# A nanobody against a helix-turn-helix protein

The target is a helix-turn-helix type 11 domain-containing protein from Candidatus Roizmanbacteria.

Target sequence: MVTNTARKIQEYLIVHKQVTSKQLSEYLGISRQALFRHLPKLLAEGKIGKIGKPPVVFYQPPQRTYGREPVGNN

Starting nanobody, numbered sequentially along the chain: QVQLVESGGGLVQAGGSLRLSCAASGIKFSYFLMAWYRQDPGKQRALVARISYFGLTEYDDSVKGRFTISRDNAKNTVHLQMNSLKPEDTAVYYCNAFDLDKGKDYWGQGTQVTVSS

Predicted complex (target, then binder):
């Protein structure tokens, strides 16, 4: 249950890069209150990132390379 | 042990079609973003298309409207339907799995696609 919501947040951020909490809540079909119960844990676990300061805050995937080539690392 | 096996590559004339397949084993598919990348000689691998478990898709601009990525979560397979192929689509295509839980990429061995004019 909570795992599916957390997974949807992670997937959405990887595909759409930087989004607001409004965009996330609209995508998930949940209230802002419900969304904000999920975000702190994902941030603390390093599963998602946040950038900017109020009033302009974006959520994003964590700072890492997706699709990293195995160059020199067989 | 994660394994990705690509198939469906080959030689095709411009304007033709190919369907790439990727069979995944040793993974719990629900934790993975699946993607196709291409590699040109001397260059880094570049994203062609990505599909999430819940069906979000992303395409490189050069293939939008011509390529379609799909996944069958029950069969642990991912497909890339490549239509209206052009000589510039010639490359080695790699299946990629990204583990959302562990933050790790897995790669197949690649399949050659060659489009002749």
């Amino acid at each position: 249950m909570v795992t599916n919501t957390a997974r949807k947040i992670q997937e959405y951020l990887i595909v759409h890069k930087q989004v607001t909490s409004k965009q996330l809540s609209e995508y998930l079909g949940i209230s802002r209150q419900a969304l904000f119960r999920h975000l702190p844990k994902l941030l603390a676990e390093g599963k998602i990132g946040k950038i900017g300061k109020p009033p302009v805050v974006f959520y994003q995937p964590p700072q890492r390379t997706y699709g990293r080539e195995p160059v020199g690392n067989n | 042990q994660v394994q990705l096996v690509e198939s469906g590559g080959g030689l095709v004339q411009a304007g033709g079609s190919l369907r790439l397949s990727c069979a995944a084993s040793g993974i719990k598919f629900s934790y993975f973003l699946m993607a196709w990348y291409r590699q040109d000689p001397g260059k880094q691998r570049a994203l062609v298309a990505r599909i999430s478990y819940f069906g979000l898709t992303e395409y490189d601009d050069s293939v939008k409207g011509r390529f379609t990525i799909s996944r069958d979560n029950a069969k642990n397979t991912v497909h890339l339907q490549m239509n209206s192929l052009k000589p510039e689509d010639t490359a080695v295509y790699y299946c990629n799995a990204f583990d959302l839980d562990k933050g790790k990429d897995y790669w197949g061995q690649g399949t050659q696609v060659t489009v002749s004019s």

Every structure and binding outcome described here comes from computational prediction, not measurement.

## CDR2 and CDR3

Round 1 makes F54I+L56E+E58S+L100M in the starting design, our first parent. In simulations of the complex, the variant is predicted to bind far less favorably and finds no reliable pose. In the parent, F54 lies against target N4, R7, K8 and E11, L56 covers target E11, Y12, V15 and Y27, and E58 forms a salt bridge with target K17, while L100 makes only light contact. Putting an acid beside target E11 and removing the partner of K17 could both hurt, but neither is isolated. The parent stays.

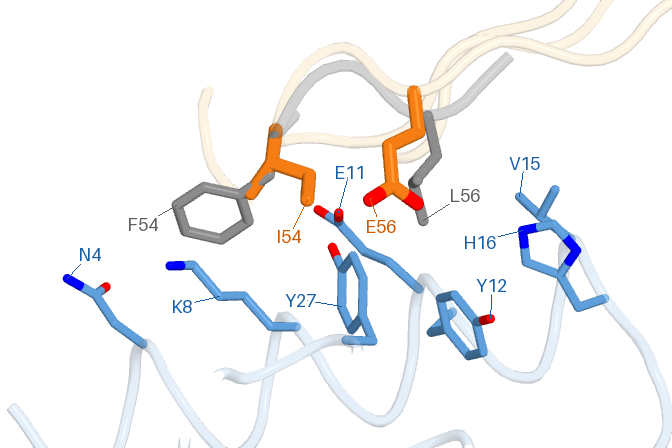
L56E and F54I laid onto the parent's pose near target K8, E11, V15 and Y27, with old side chains gray, new ones orange and target residues blue. Dashes in these pictures mark polar contacts in a single prediction; the text counts only contacts that most of the models share.

Round 2 tries S52R+T57V+F98P+D105S. On this prediction, binding would be much weaker, again without a dependable pose, and the set is dropped. The parent's S52 hydrogen-bonds to target E11, F98 rests on target Y66, and D105 bonds to the backbone of target G67 and R68; T57 only grazes the surface. A bulky arginine or a loop-constraining proline might disrupt this arrangement.

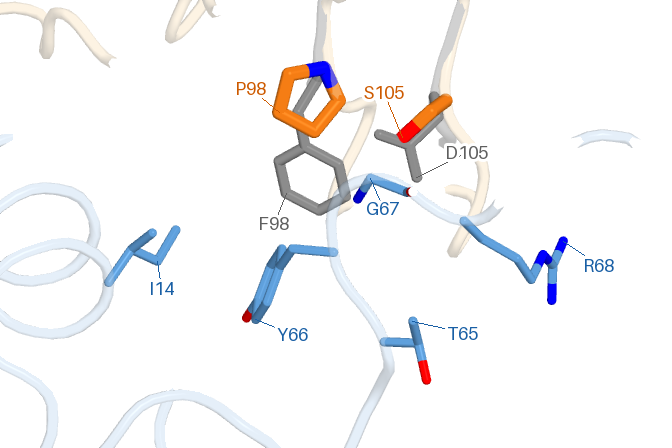
D105S and F98P laid onto the parent's pose beside target Y66, G67 and R68.

Round 3 brings Y53H+F98Y. With both in place, the binder is predicted to outbind the parent, and it becomes the new parent. Binder residue 53 keeps its backbone hydrogen bond to target E11, while ring 98 moves from target Y66 to I14. The binder's Y31 and Y37 gain hydrogen bonds to target N4 and the Y66 backbone, respectively, though its R45 lets go of target E69. The repositioned ring may help, but the gain belongs to the pair.

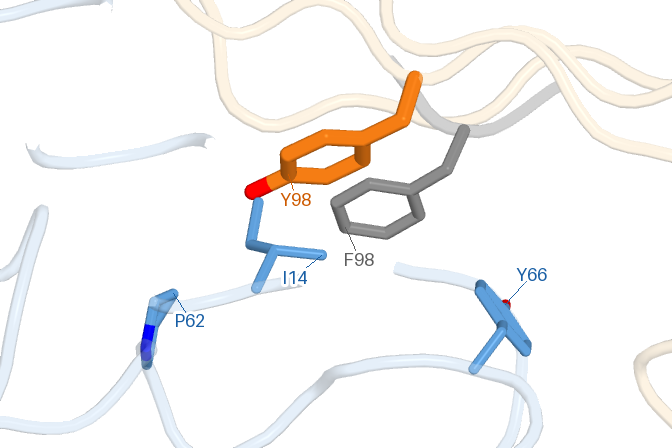
F98Y with target I14, P62 and Y66.

## Around the target's first helix

Round 4 tests F54H alone. According to the structural model, it decreases predicted binding, so F54 stays. Histidine offers target E11 a side-chain hydrogen bond, but its packing shrinks to target K8 and the backbone bond to E11 disappears. Binder Y31 also loses its bond to target N4. In this setting, the new polar contact seems a poor trade for the phenyl ring's broad coverage.

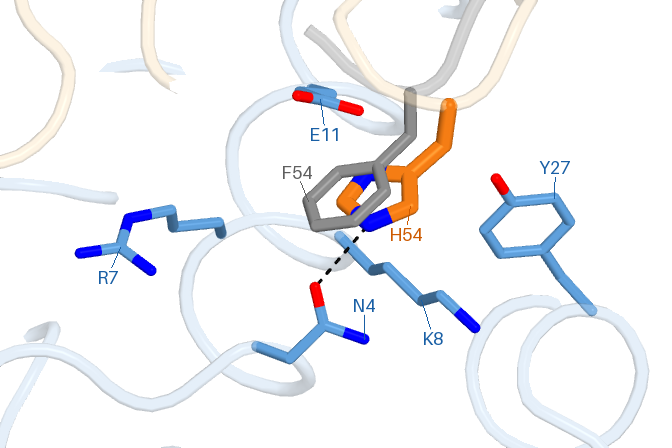
F54H beside target N4, R7, K8 and E11.

Round 5 combines Y31N+S52T+F54H+G103L. The computed binding is more favorable than the parent's, and all four substitutions carry forward. The pose shifts, and H54 now hydrogen-bonds to target N4 and E11 while keeping the backbone bond and lying against R7, K8 and E11. Binder T52 holds target E11 as serine did, N31 bonds to target R7 where tyrosine had leaned on it, and L103 reaches target K47 where glycine had no steady contact. Since F54H alone was unfavorable, its value apparently depends on its companions and how they seat the loop.

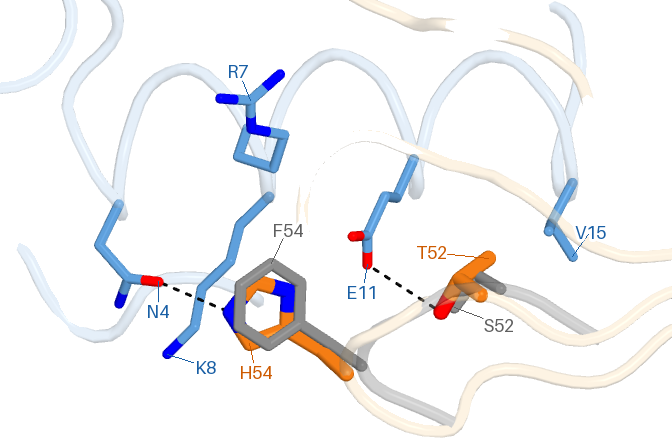
F54H and S52T with target N4, R7, K8 and E11.

Round 6 makes S30D+H54N. The prediction is for weaker binding, and the parent stands. D30 gains a backbone hydrogen bond to target R7, which serine only brushed, but N54 abandons the histidine's network for a bond to target Y27. Binder N31 and T52 lose their hydrogen bonds too. Asparagine probably cannot stand in for a ring against this helix, although D30 may contribute.

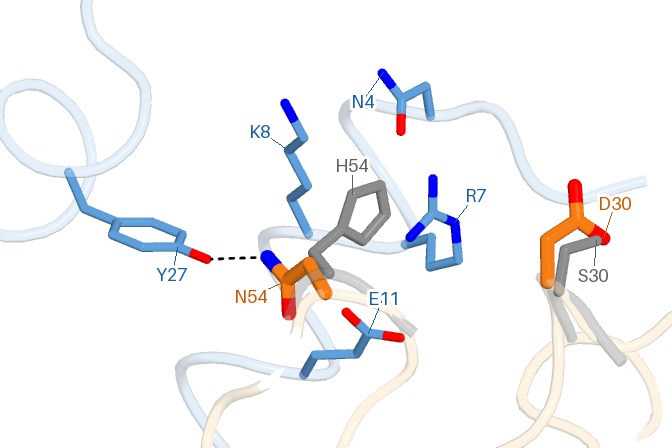
H54N and S30D near target N4, R7, E11 and Y27.

Round 7 introduces H53F+L56M. With these in place, the modelled binder appears to match the parent, which is retained. Binder residue 53 still bonds to target E11 through its backbone, which may explain why the ring can be exchanged. M56 leaves target E11 but still covers Y12, V15 and Y27, as suits a flexible hydrophobic side chain of about leucine's size.

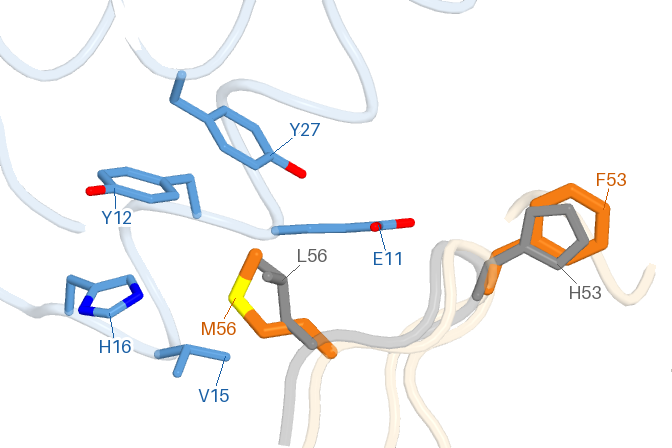
L56M and H53F with target E11, Y12, V15 and Y27.

Round 8 tests T57I. According to the model, predicted binding is essentially unaffected, and T57 is kept. Threonine and isoleucine both merely skim target V15, so the added hydrophobic surface seems to have little to rest against.

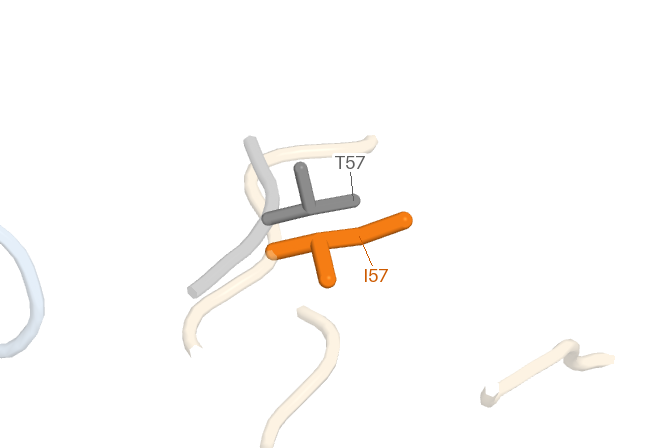
T57I, with no target residue near enough to draw.

## The helix face and its flanks

Round 9 makes L100R. In simulations, this variant is predicted to bind far less favorably, with no trustworthy pose, and is discarded. The parent's L100 lies against target R7 and Q10 and makes a backbone hydrogen bond to Q10. Arginine would bring a long, positively charged side chain next to target R7, so repulsion and crowding are plausible causes.

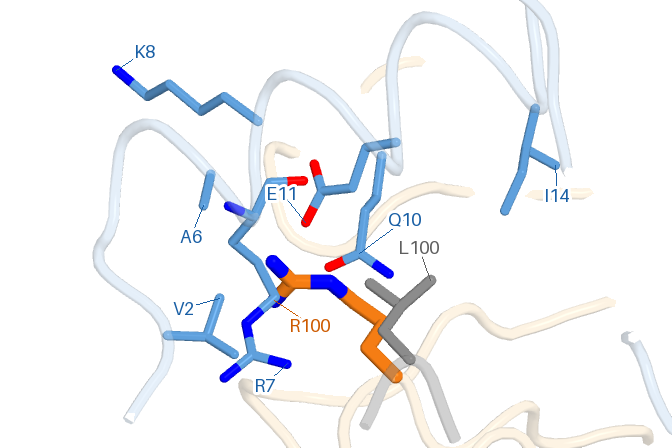
L100R laid onto the parent's pose near target R7, Q10, E11 and I14.

Round 10 pairs S30F+L56N. On this prediction, binding would be much weaker, so neither is kept. F30 loses even serine's light touch on target R7. N56 hydrogen-bonds to target Y27 but gives up leucine's packing across the patch, and binder H54 loses its packing and backbone bond to target E11. The lost hydrophobic cover at 56 looks the likelier cause.

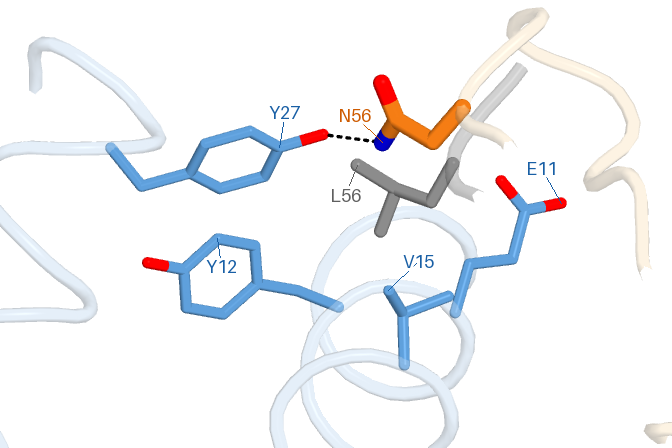
L56N beside target E11, Y12, V15 and Y27.

Round 11 tries L103D. With aspartate there, the binder is predicted to roughly match the parent, and L103 stays. The residue trades contact with target K47 for packing against target R64 and a salt bridge and backbone bond to R68. Meanwhile binder Y98 leaves target I14, and binder L100 leaves target Q10. The gains on one side seem to cancel the losses on the helix.

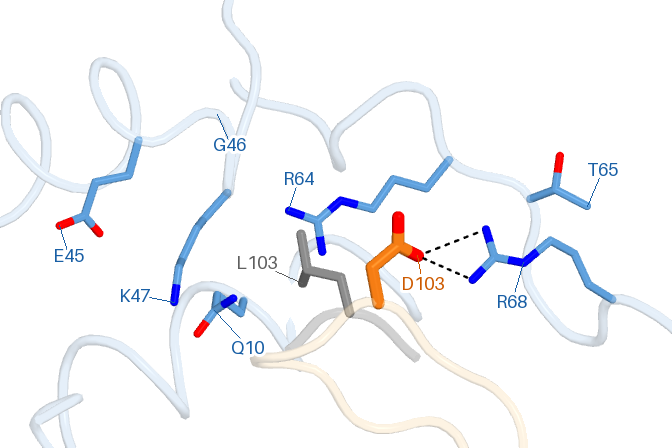
L103D with target K47, R64 and R68.

Round 12 tests L56V. According to the structural model, it sharply decreases predicted binding, and the parent remains. Valine is just one carbon smaller, yet it hardly reaches target Y27, whereas leucine spans E11, Y12, V15 and Y27. As in round 10, binder H54 loses its packing and backbone bond to target E11. Position 56 appears to need reach as well as hydrophobicity, perhaps to keep the rest of CDR2 seated.

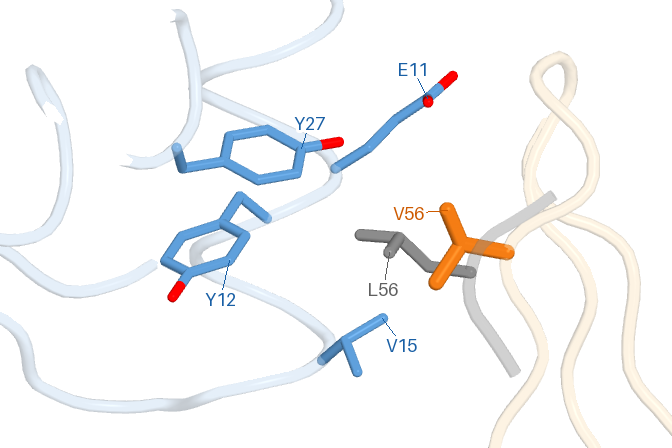
L56V near target E11, Y12, V15 and Y27.

Round 13 combines H53K+E58D+Y98W+L100Y. The simulated variant is expected to bind much less favorably and is set aside. K53 loses the backbone bond to target E11 and puts a positive charge near target R7, while D58 preserves the salt bridge to target K17. W98 exchanges target Y66 for P62 and R64, and Y100 spreads onto target E11 and I14, but binder L56 comes away from target Y12 and Y27. Repulsion or a displaced CDR2 could outweigh what the larger rings add.

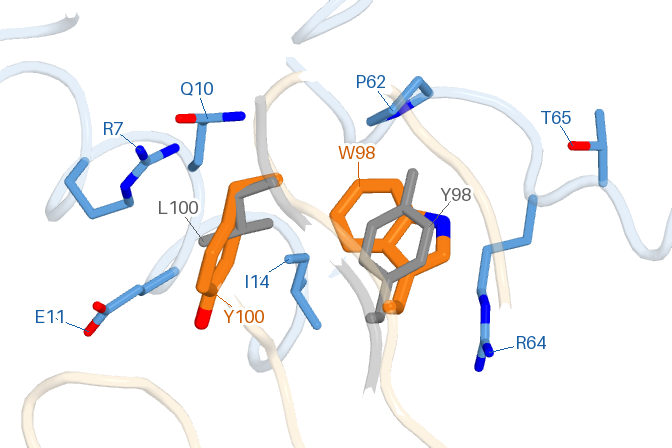
L100Y and Y98W with target R7, Q10, I14, P62 and R64.

Round 14 makes T52R. The prediction is for far weaker binding, so T52 is kept. Arginine lies along target E11 and V15, but loses threonine's hydrogen bond and forms no salt bridge despite its complementary charge. The pose shifts, and binder H54 loses its bond to target N4 and its backbone bond to E11. The site probably has room only for a small residue, which is consistent with round 2.

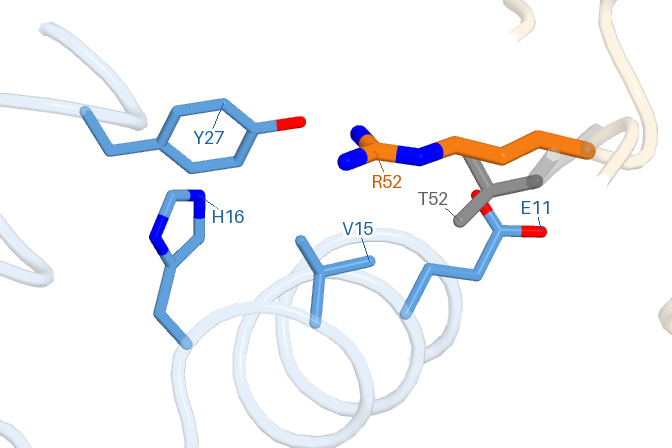
T52R beside target E11 and V15.

Round 15 brings N31S+R50Q+L100A+L103E. With these in place, the binder is predicted to fall far short of the parent, with no credible pose, and none is carried forward. In the parent, N31 bonds to target R7, while R50, L100 and L103 rest against the target at I14, at R7 and Q10, and at K47, respectively. R50Q removes a like charge near target K17, but any relief is presumably swamped by disturbing so many contacts.

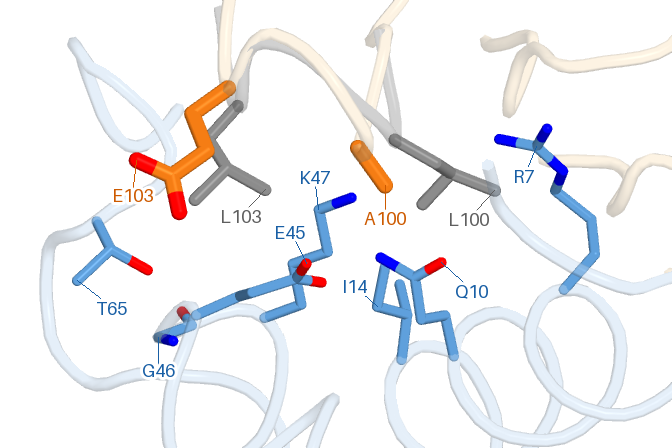
L100A and L103E laid onto the parent's pose near target R7, Q10 and K47.

## CDR1 and the rim of CDR2

Round 16 tests S30L. According to the model, it leaves predicted binding about the same, and S30 stays. Leucine, like serine, only brushes target R7. Elsewhere, target R64 gains contact with binder Y98 and a salt bridge with binder D105, but also nears the binder's positive R50, with no evident net benefit.

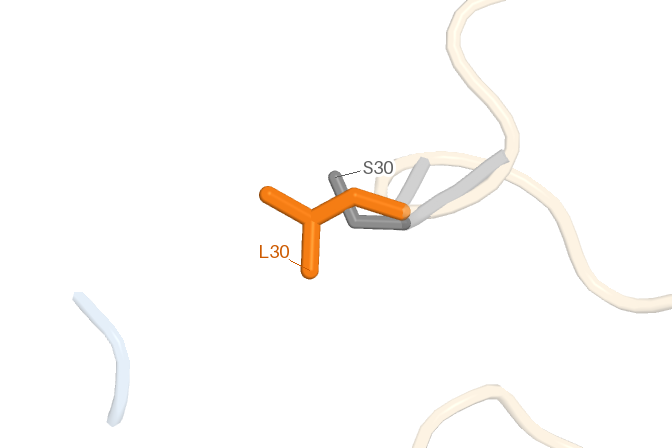
S30L, with no target residue close enough to show.

Round 17 makes L33V. In simulations of the complex, the variant is predicted to bind more favorably, and it becomes the parent. Both side chains sit against target I14, and the contacts do not explain the improvement.

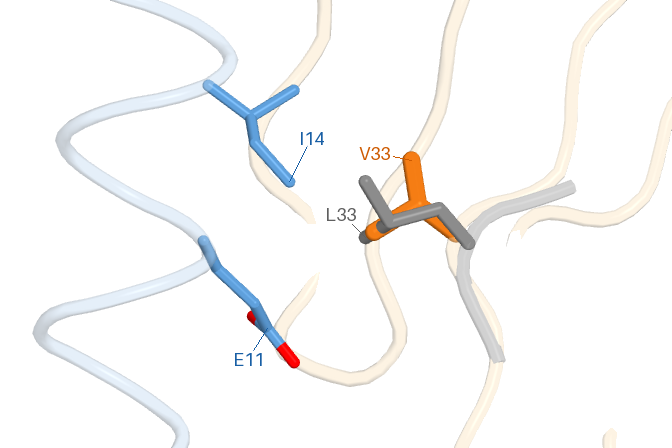
L33V with target E11 and I14.

Round 18 pairs H53F+T57I. On this prediction, binding would be little different, and the parent is kept. The pose shifts, and F53 makes a backbone bond to target E11, which H53 only grazes in this parent. Binder residue 57 still skims target V15, and binder R50 approaches the like-charged target R64. As in rounds 7 and 8, these substitutions seem to be tolerated without helping.

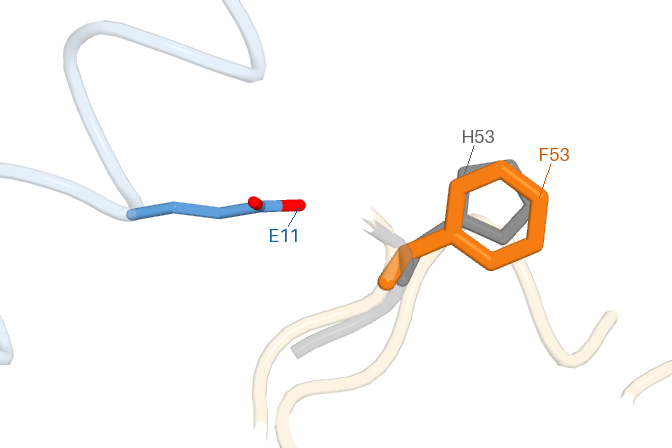
H53F beside target E11.

## What the target wants

The best design is the round 17 variant, Y31N+L33V+S52T+Y53H+F54H+F98Y+G103L relative to the start. It is predicted to bind far better than the starting nanobody, with a confidently modelled interface.

Final sequence: QVQLVESGGGLVQAGGSLRLSCAASGIKFSNFVMAWYRQDPGKQRALVARITHHGLTEYDDSVKGRFTISRDNAKNTVHLQMNSLKPEDTAVYYCNAYDLDKLKDYWGQGTQVTVSS

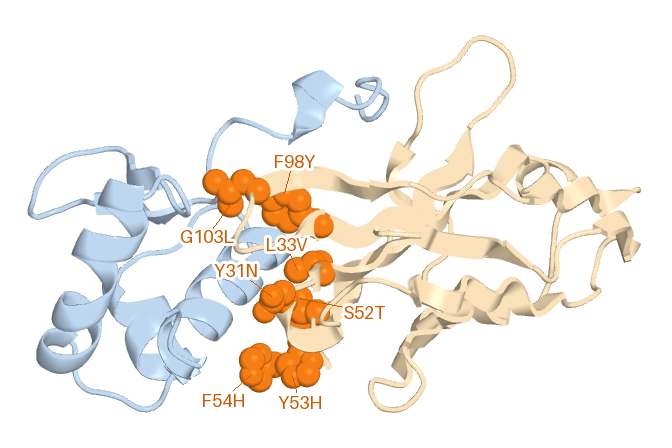
The whole final complex, with the target pale blue, the binder pale orange and side chains that differ from the start as orange spheres.

The predictions favor a binder whose CDR2 sits closely on the target's first helix, around E11. That means a small hydroxyl side chain at binder position 52 and a ring at 54, where histidine is favored in the company of N31, T52 and L103 but not as a lone substitution. Position 56 wants a hydrophobic side chain long enough to cover target Y12, V15 and Y27, such as leucine or methionine.

Around that core, the favored binder has an acid at 58 for target K17, V33 and Y98 against target I14, and leucine at 100 against target R7 and Q10. Its N31 hydrogen-bonds to target R7, and its D101 pairs with target R7 and K47. There is some latitude elsewhere in the binder, with leucine tolerated at 30, phenylalanine at 53, isoleucine at 57 and aspartate at 103.

The predictions disfavor arginine at binder position 52 or 100 and a short or polar residue at 56. Every variant that replaces L100 is predicted to bind much worse, though only arginine is tested alone. An added hydrogen bond or salt bridge does not appear to pay when it costs packing on the helix.